User: What surface does the binder cover on this target, a Streptomyces protein labelled alpha-amylase?

Target: MAPATDPAPSCVTVYESWRYTQVENACAETMSLQVVYQDGAEGPCHTVRSGDVTTIGEGYLGPHGRVHHVAVCAAPVSATGVAPVG

Starting minibinder: SNHNFFAGMTPENRELARLITEAILLLKTDRKRALEIIRKIYDMLAEVNPTVARIFYDLMTTGDAEKARAEAEKLPESQREAMLYIISKYMRLN

Modelled complex:
């Protein structure tokens, strides 16, 4: 299935490592972002401030493998489950 | 395509690649120290994927690259690519 939400704009850079996945938000505004993995799994929605580099997902040696893409989430709470409000 | 799989990636990838290279080189000259580094790498990998950790450990302690490759070929693509890179490095440096 194609992405369920908007793919993140090109000002968001994804850095995959064996251990975890980080994003850098070089856009002008704070964004809500989630990882969509190659196996179809979706990570929780993370708020990432403009200029920040934040870990938002698992690394590619983990159970879900590589990232398919990073998507803009509609809200801070993931649609695939209830994330703790912090 | 013969590019260092970990080069130009995050610091985490570079750190792991450096440790693996160091361990392989030490196997020839200081096996005790090599095994200490191999255990450290094993512990790091096992937090993420115990199967990958075991294949790595078996390769480094036995040198059986054919077995490691056969086991790696059963892994999902990203894990397989990483293990095949490690096996190739072992073969080149050992």
């Amino acid at each position: 299935m194609a992405p369920a939400t908007d793919p993140a704009p090109s000002c968001v850079t994804v850095y995959e490592s064996w251990r975890y996945t980080q994003v850098e938000n070089a856009c002008a505004e704070t964004m809500s972002l989630q990882v969509v993995y190659q196996d179809g799994a979706e990570g929780p929605c993370h708020t990432v401030r403009s200029g920040d580099v934040t870990t938002i997902g698992e690394g590619y040696l983990g159970p879900h493998g590589r990232v398919h893409h990073v998507a803009v989430c509609a809200a801070p709470v993931s649609a695939t489950g209830v994330a703790p409000v912090g | 395509s013969n590019h260092n799989f970990f080069a130009g990636m995050t610091p985490e990838n570079r750190e792991l690649a450096r440790l693996i290279t160091e361990a392989i080189l030490l196997l020839k000259t200081d096996r005790k120290r090599a095994l200490e580094i191999i255990r450290k790498i094993y512990d790091m990998l096992a937090e993420v994927n115990p199967t990958v950790a075991r294949i790595f450990y078996d390769l480094m302690t036995t040198g059986d690259a054919e077995k490691a490759r056969a086991e790696a070929e059963k892994l999902p693509e990203s894990q397989r690519e990483a293990m095949l890179y490690i096996i190739s490095k072992y073969m080149r440096l050992n």

Model: The modelled site spans target residues Tyr15 to Tyr20, running from strand through loop to strand, and a loop holding Tyr60, Leu61, Gly62, Gly65 and Arg66. All structures and binding changes here are computed, with nothing measured in a lab.

User: Each round edits the parent sequence, the best binder so far. What is the verdict on L16R with E47D?

Model: Detrimental, by prediction. Binder helix 1 trades a greasy leucine for a charge, and an acid in helix 2 gets shorter. Neither the start nor this variant docks reliably, so contacts cannot explain the drop.

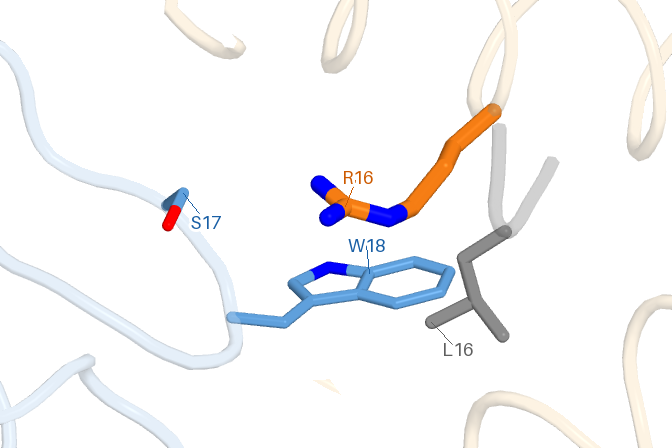
L16R near target Ser17 and Trp18, with the old side chain gray, the new one orange and target residues blue. Each close-up shows one of several predicted models, with close polar atoms joined by dashes; some don't hold up in repeat predictions, and the text doesn't count them.

User: In which direction do F6I and V48N push binding?

Model: Downward, in the model. The binder's opening loop loses an aromatic ring and helix 2 gains a polar amide. Its placement remains too uncertain to suggest a cause.

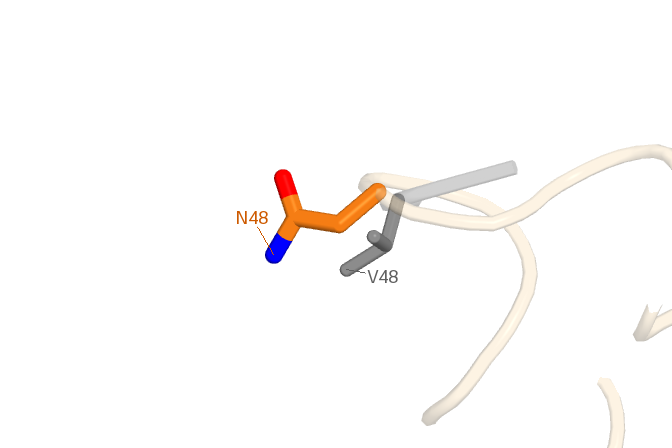
V48N, with the old binder overlaid on the new pose and no target residue close enough to draw.

User: If we swap in L45R and E81T, does the binder hold on any differently?

Model: Yes, it is predicted to lose hold. A hydrophobic residue in helix 2 becomes charged and helix 5 loses an acid, again with no dependable interface to inspect.

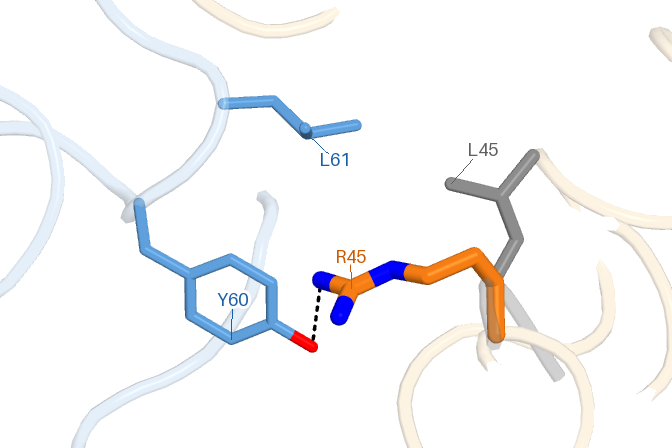
L45R near target Tyr60 and Leu61, with the old binder overlaid on the new pose.

User: Verdict on E47R with V48R?

Model: Computed to be detrimental. Adjacent arginines replace an acid and a small hydrophobe in helix 2. The binder still has no settled position, and the start remains the parent sequence.

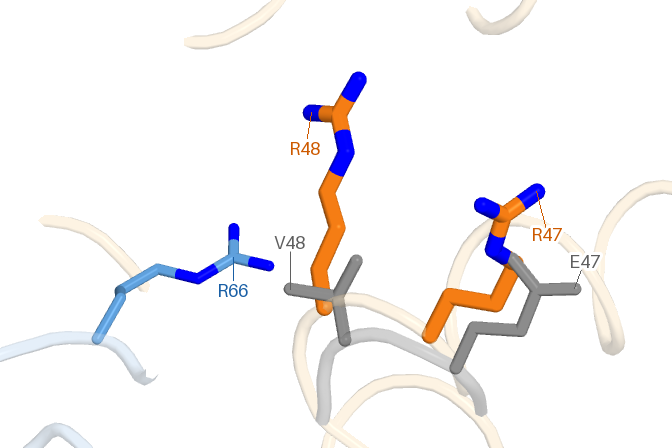
E47R and V48R near target Arg66, with the old binder overlaid on the new pose.

User: Which way do N4F and L16M move binding?

Model: Upward, by prediction, and a credible binding mode appears. In the binder's opening loop, Phe4 grazes target Tyr60, while Met16 in helix 1 lies against target Trp18. Flexible, nonpolar methionine plausibly fits a broad tryptophan ring well, though neither edit can be credited separately. Both join the parent sequence.

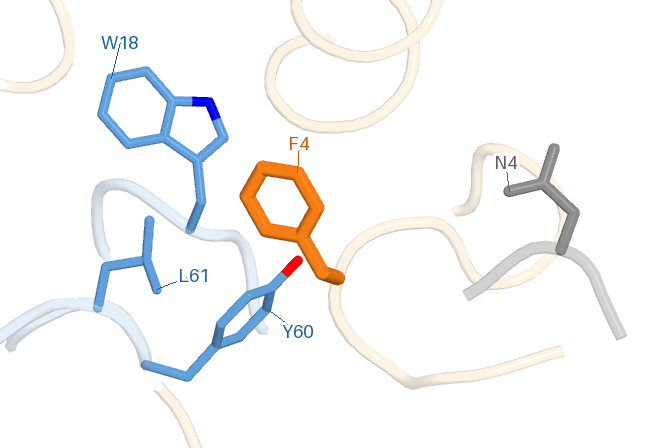
N4F near target Trp18, Tyr60 and Leu61, with the old binder overlaid on the new pose.

User: With N13D and Q79Y, does the grip change?

Model: Yes, the modelled grip improves. Binder Asp13 in helix 1 keeps the asparagine's contact with target Ser17 and its hydrogen bonds to Tyr60 and the Trp18 backbone, and now also nestles against Tyr60. A carboxylate may accept those bonds more strongly. In helix 5, binder Tyr79 rests on target Leu61 as glutamine does, adding a hydrogen bond to the Gly62 backbone. Both edits carry forward, their shares unknown.

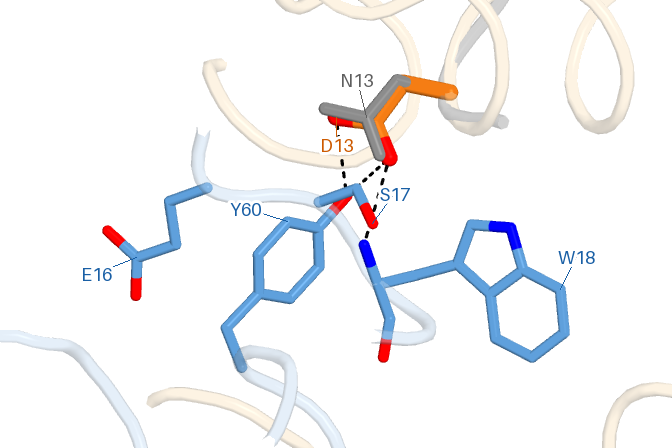
N13D beside target Glu16, Ser17, Trp18 and Tyr60.

User: What is the verdict on F4D with V48D?

Model: Strongly detrimental in the prediction, which no longer places the binder reliably. In the parent sequence, binder Phe4 leans on target Tyr60 and Arg66, and binder Val48 on target Trp18 and Leu61. Aspartate is costly to bury and would probably replace either contact poorly.

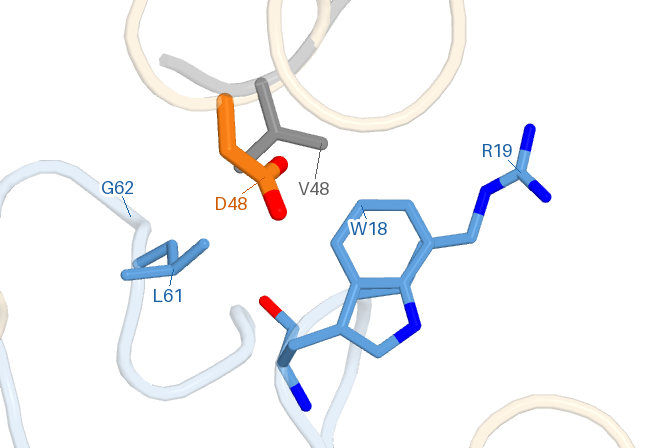
V48D overlaid on the parent pose, near target Trp18, Arg19, Leu61 and Gly62.

User: Where do E12L and E47V take binding?

Model: Far downward, the model says, and the docking becomes uncertain. Binder Glu12 in helix 1 touches target Ser17 and Tyr20 and hydrogen-bonds to Tyr20, with a backbone bond to Trp18 too. Binder Glu47 forms a salt bridge with target Arg19. Nonpolar side chains can make neither the Tyr20 bond nor the bridge, so either loss could matter.

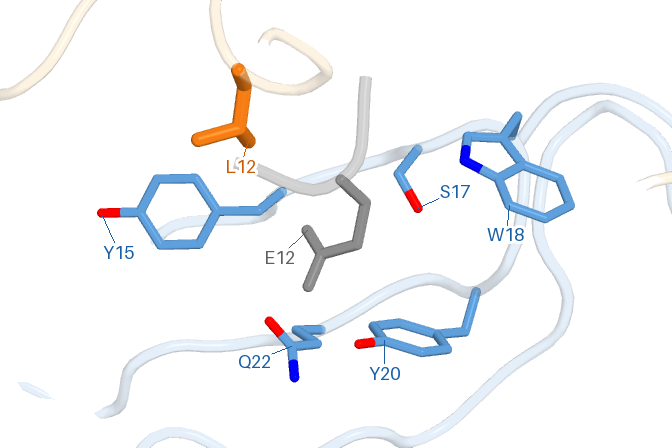
E12L overlaid on the parent pose, near target Ser17, Trp18 and Tyr20.

User: Does the binder hold differently with E12N and A82V?

Model: Yes, its predicted hold is far weaker, with no trustworthy placement. Asparagine is polar but shorter than glutamate and may not reach target Tyr20. Binder Ala82 in helix 5 only brushes target Leu61, and a branched valine might crowd that spot.

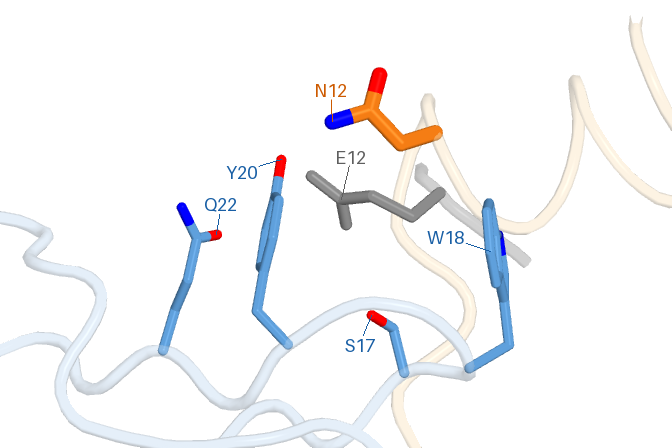
E12N overlaid on the parent pose, near target Ser17, Trp18 and Tyr20.

User: Verdict on F5M with S78A?

Model: Neutral, as computed, so the parent sequence stays. Binder Met5 covers target Tyr60 and Arg66 just as phenylalanine does. In helix 5, binder Ala78 gives up serine's hydrogen bond to the target Tyr60 backbone but fits against Tyr60, Gly65 and Arg66. Both positions seem tolerant, unless the effects cancel.

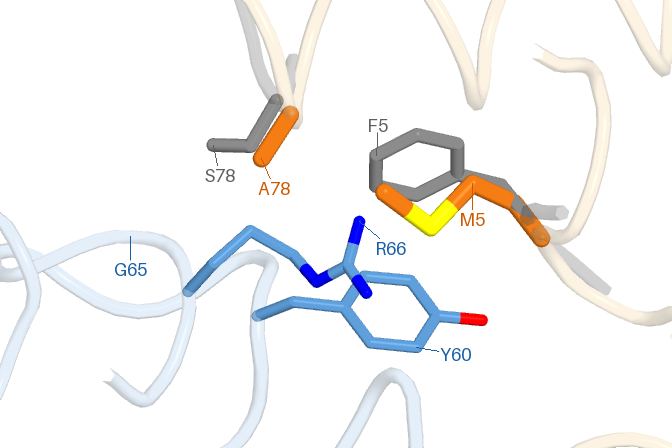
F5M and S78A beside target Tyr60, Gly65 and Arg66.

User: In which direction do F6A and V52A push binding?

Model: Steeply downward in the model, leaving the binder's position unclear. Binder Phe6 sits against target Trp18 and makes a backbone hydrogen bond with Tyr60, while binder Val52 in helix 3 meets target Leu61. Trimming both to alanine probably leaves gaps in the hydrophobic contact.

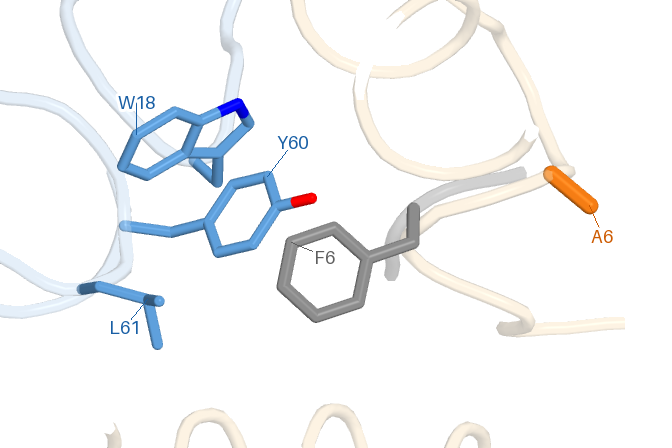
F6A overlaid on the parent pose, near target Trp18, Tyr60 and Leu61.

User: If we swap in F6Y and M44V, is the hold any different?

Model: Yes, it is expected to be much poorer, and the defined binding mode disappears. Binder Phe6 and Met44, the latter in helix 2, both press on target Trp18. The added hydroxyl may not fit there, or valine may fall short of methionine's reach.

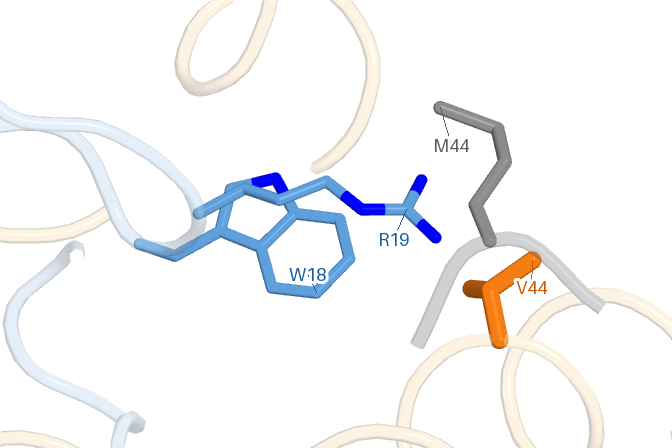
M44V near target Trp18 and Arg19.

User: And the verdict on N49F with Y79L?

Model: Heavily detrimental by prediction, with no reliable docking. Binder Asn49, in the loop after helix 2, hydrogen-bonds to the target Leu61 backbone, and binder Tyr79 to that of Gly62. Neither new side chain can do this, and the bulky phenylalanine may also clash.

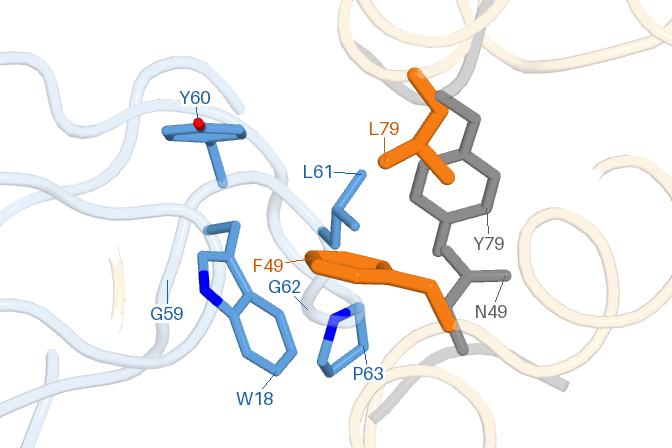
N49F and Y79L overlaid on the parent pose, near target Tyr60, Leu61 and Gly62.

User: Which way does binding go with F5Y and Y79Q?

Model: Far upward, in the prediction, and both enter the parent sequence. Binder Tyr5 keeps the contacts with target Tyr60 and Arg66, where a hydroxyl may suit the partly polar surroundings. The restored binder Gln79 only skims target Leu61 and Gly62, so the hydrogen bond from position 79 appears dispensable. The contacts do not explain a gain this large.

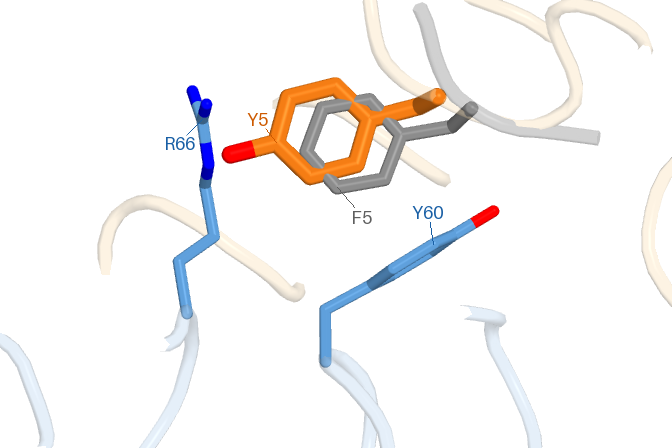
F5Y beside target Tyr60 and Arg66.

User: Do E12L and M16F alter the binder's hold?

Model: Yes, the computed hold falls sharply. Binder Leu12 still touches target Ser17 and Tyr20, but the hydrogen bonds to Trp18 and Tyr20 vanish. Binder Phe16 stays against target Trp18, yet binder Phe4 comes away from target Glu16, Tyr60 and Arg66. The lost bonds or the stiffer, larger ring may shift the binder.

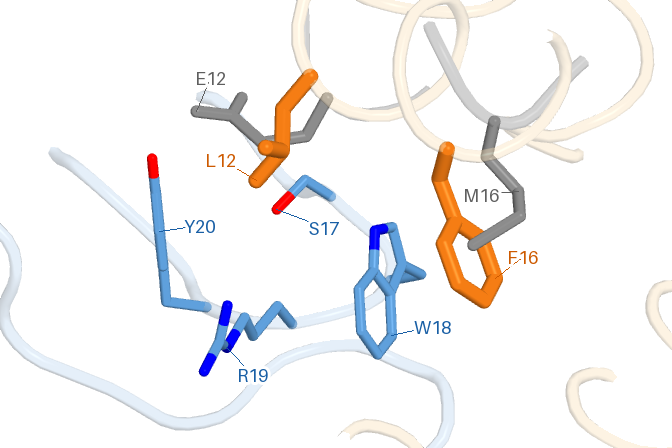
E12L and M16F beside target Ser17, Trp18, Arg19 and Tyr20.

User: What is the verdict on G8S with E81M?

Model: Predicted neutral, so neither is kept. Unlike glycine, binder Ser8 in the opening loop hydrogen-bonds to the target Glu16 backbone, while binder position 81 makes no lasting contact before or after. The new bond may merely replace one with water.

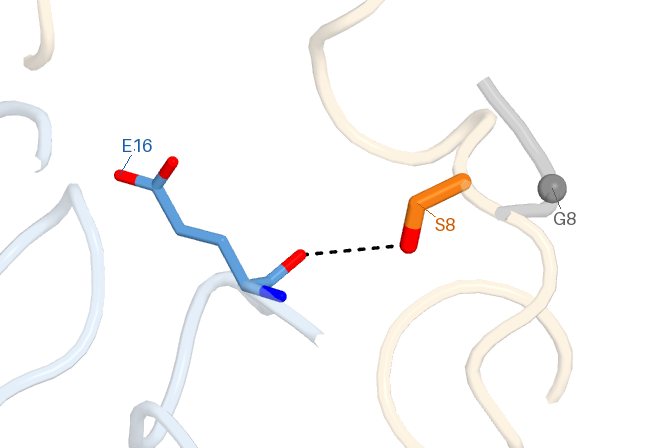
G8S beside target Glu16.

User: Where do E12Q and E47K push binding?

Model: A long way down, in the model. Binder Gln12 keeps the hydrogen bonds to target Trp18 and Tyr20 but loses touch with Ser17. Binder Lys47 has no stable partner, and the salt bridge to target Arg19 is gone. Putting a positive charge near arginine is a plausible cause, though glutamine may contribute.

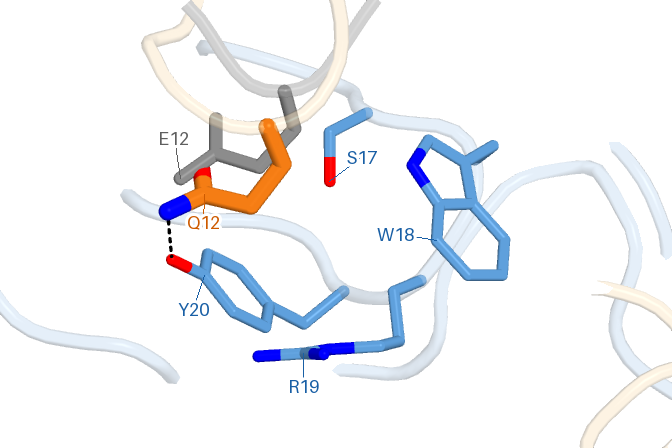
E12Q beside target Ser17, Trp18, Arg19 and Tyr20.

User: If we swap in F4L and Y5F, does the binder hold on differently?

Model: Yes, it is predicted to lose hold. Binder Leu4 drops the phenylalanine's contacts with target Glu16, Tyr60 and Arg66, while binder Phe5 keeps tyrosine's partners, Tyr60 and Arg66. That suggests position 4 needs the broader ring, although the missing hydroxyl could also count.

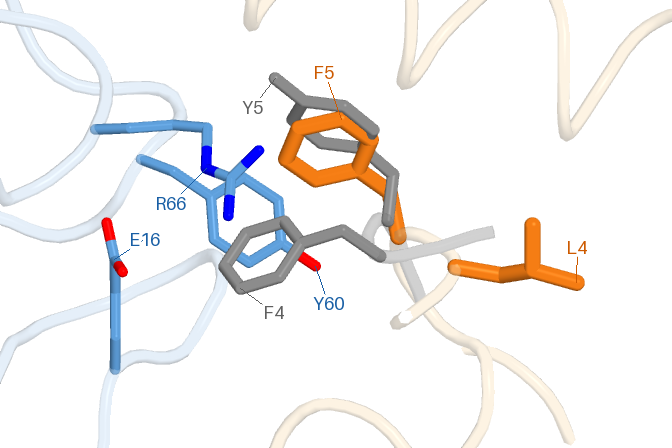
F4L and Y5F beside target Glu16, Tyr60 and Arg66.

User: Which design is best overall?

Model: The one carrying N4F, F5Y, N13D and L16M. It is predicted to bind far better than the start, with a confidently modelled interface.

Final sequence: SNHFYFAGMTPEDREMARLITEAILLLKTDRKRALEIIRKIYDMLAEVNPTVARIFYDLMTTGDAEKARAEAEKLPESQREAMLYIISKYMRLN

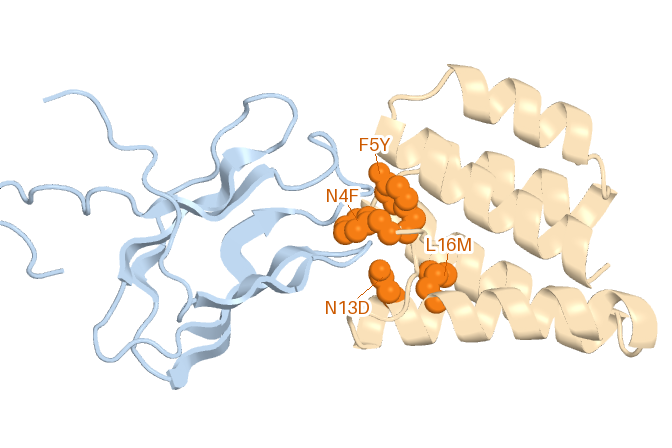
The final complex, with the target pale blue, the binder pale orange and side chains that differ from the start as orange spheres.

User: What does this target want from a binder?

Model: The predictions favor hydrophobic cover for target Trp18 and Leu61. Binder Phe6, Met16, Met44, Leu45 and Val48 surround the tryptophan, and Val48 and Val52 meet the leucine. Against target Tyr60 and Arg66, they favor aromatic binder residues, Phe4 and Tyr5, although methionine seems tolerable at position 5.

Around that core they favor well-placed polar groups: binder Glu12 for target Tyr20, Asp13 for target Tyr60 and the Trp18 backbone, Glu47 for target Arg19, and Asn49 for the target Leu61 backbone. Binder positions 8, 78 and 81 look more forgiving.

They disfavor charging or shrinking the hydrophobic contacts, replacing the acids at binder positions 12 and 47, and adding bulk at 6, 16 or 49. Because every edit comes with a partner, these preferences for individual positions remain inferences.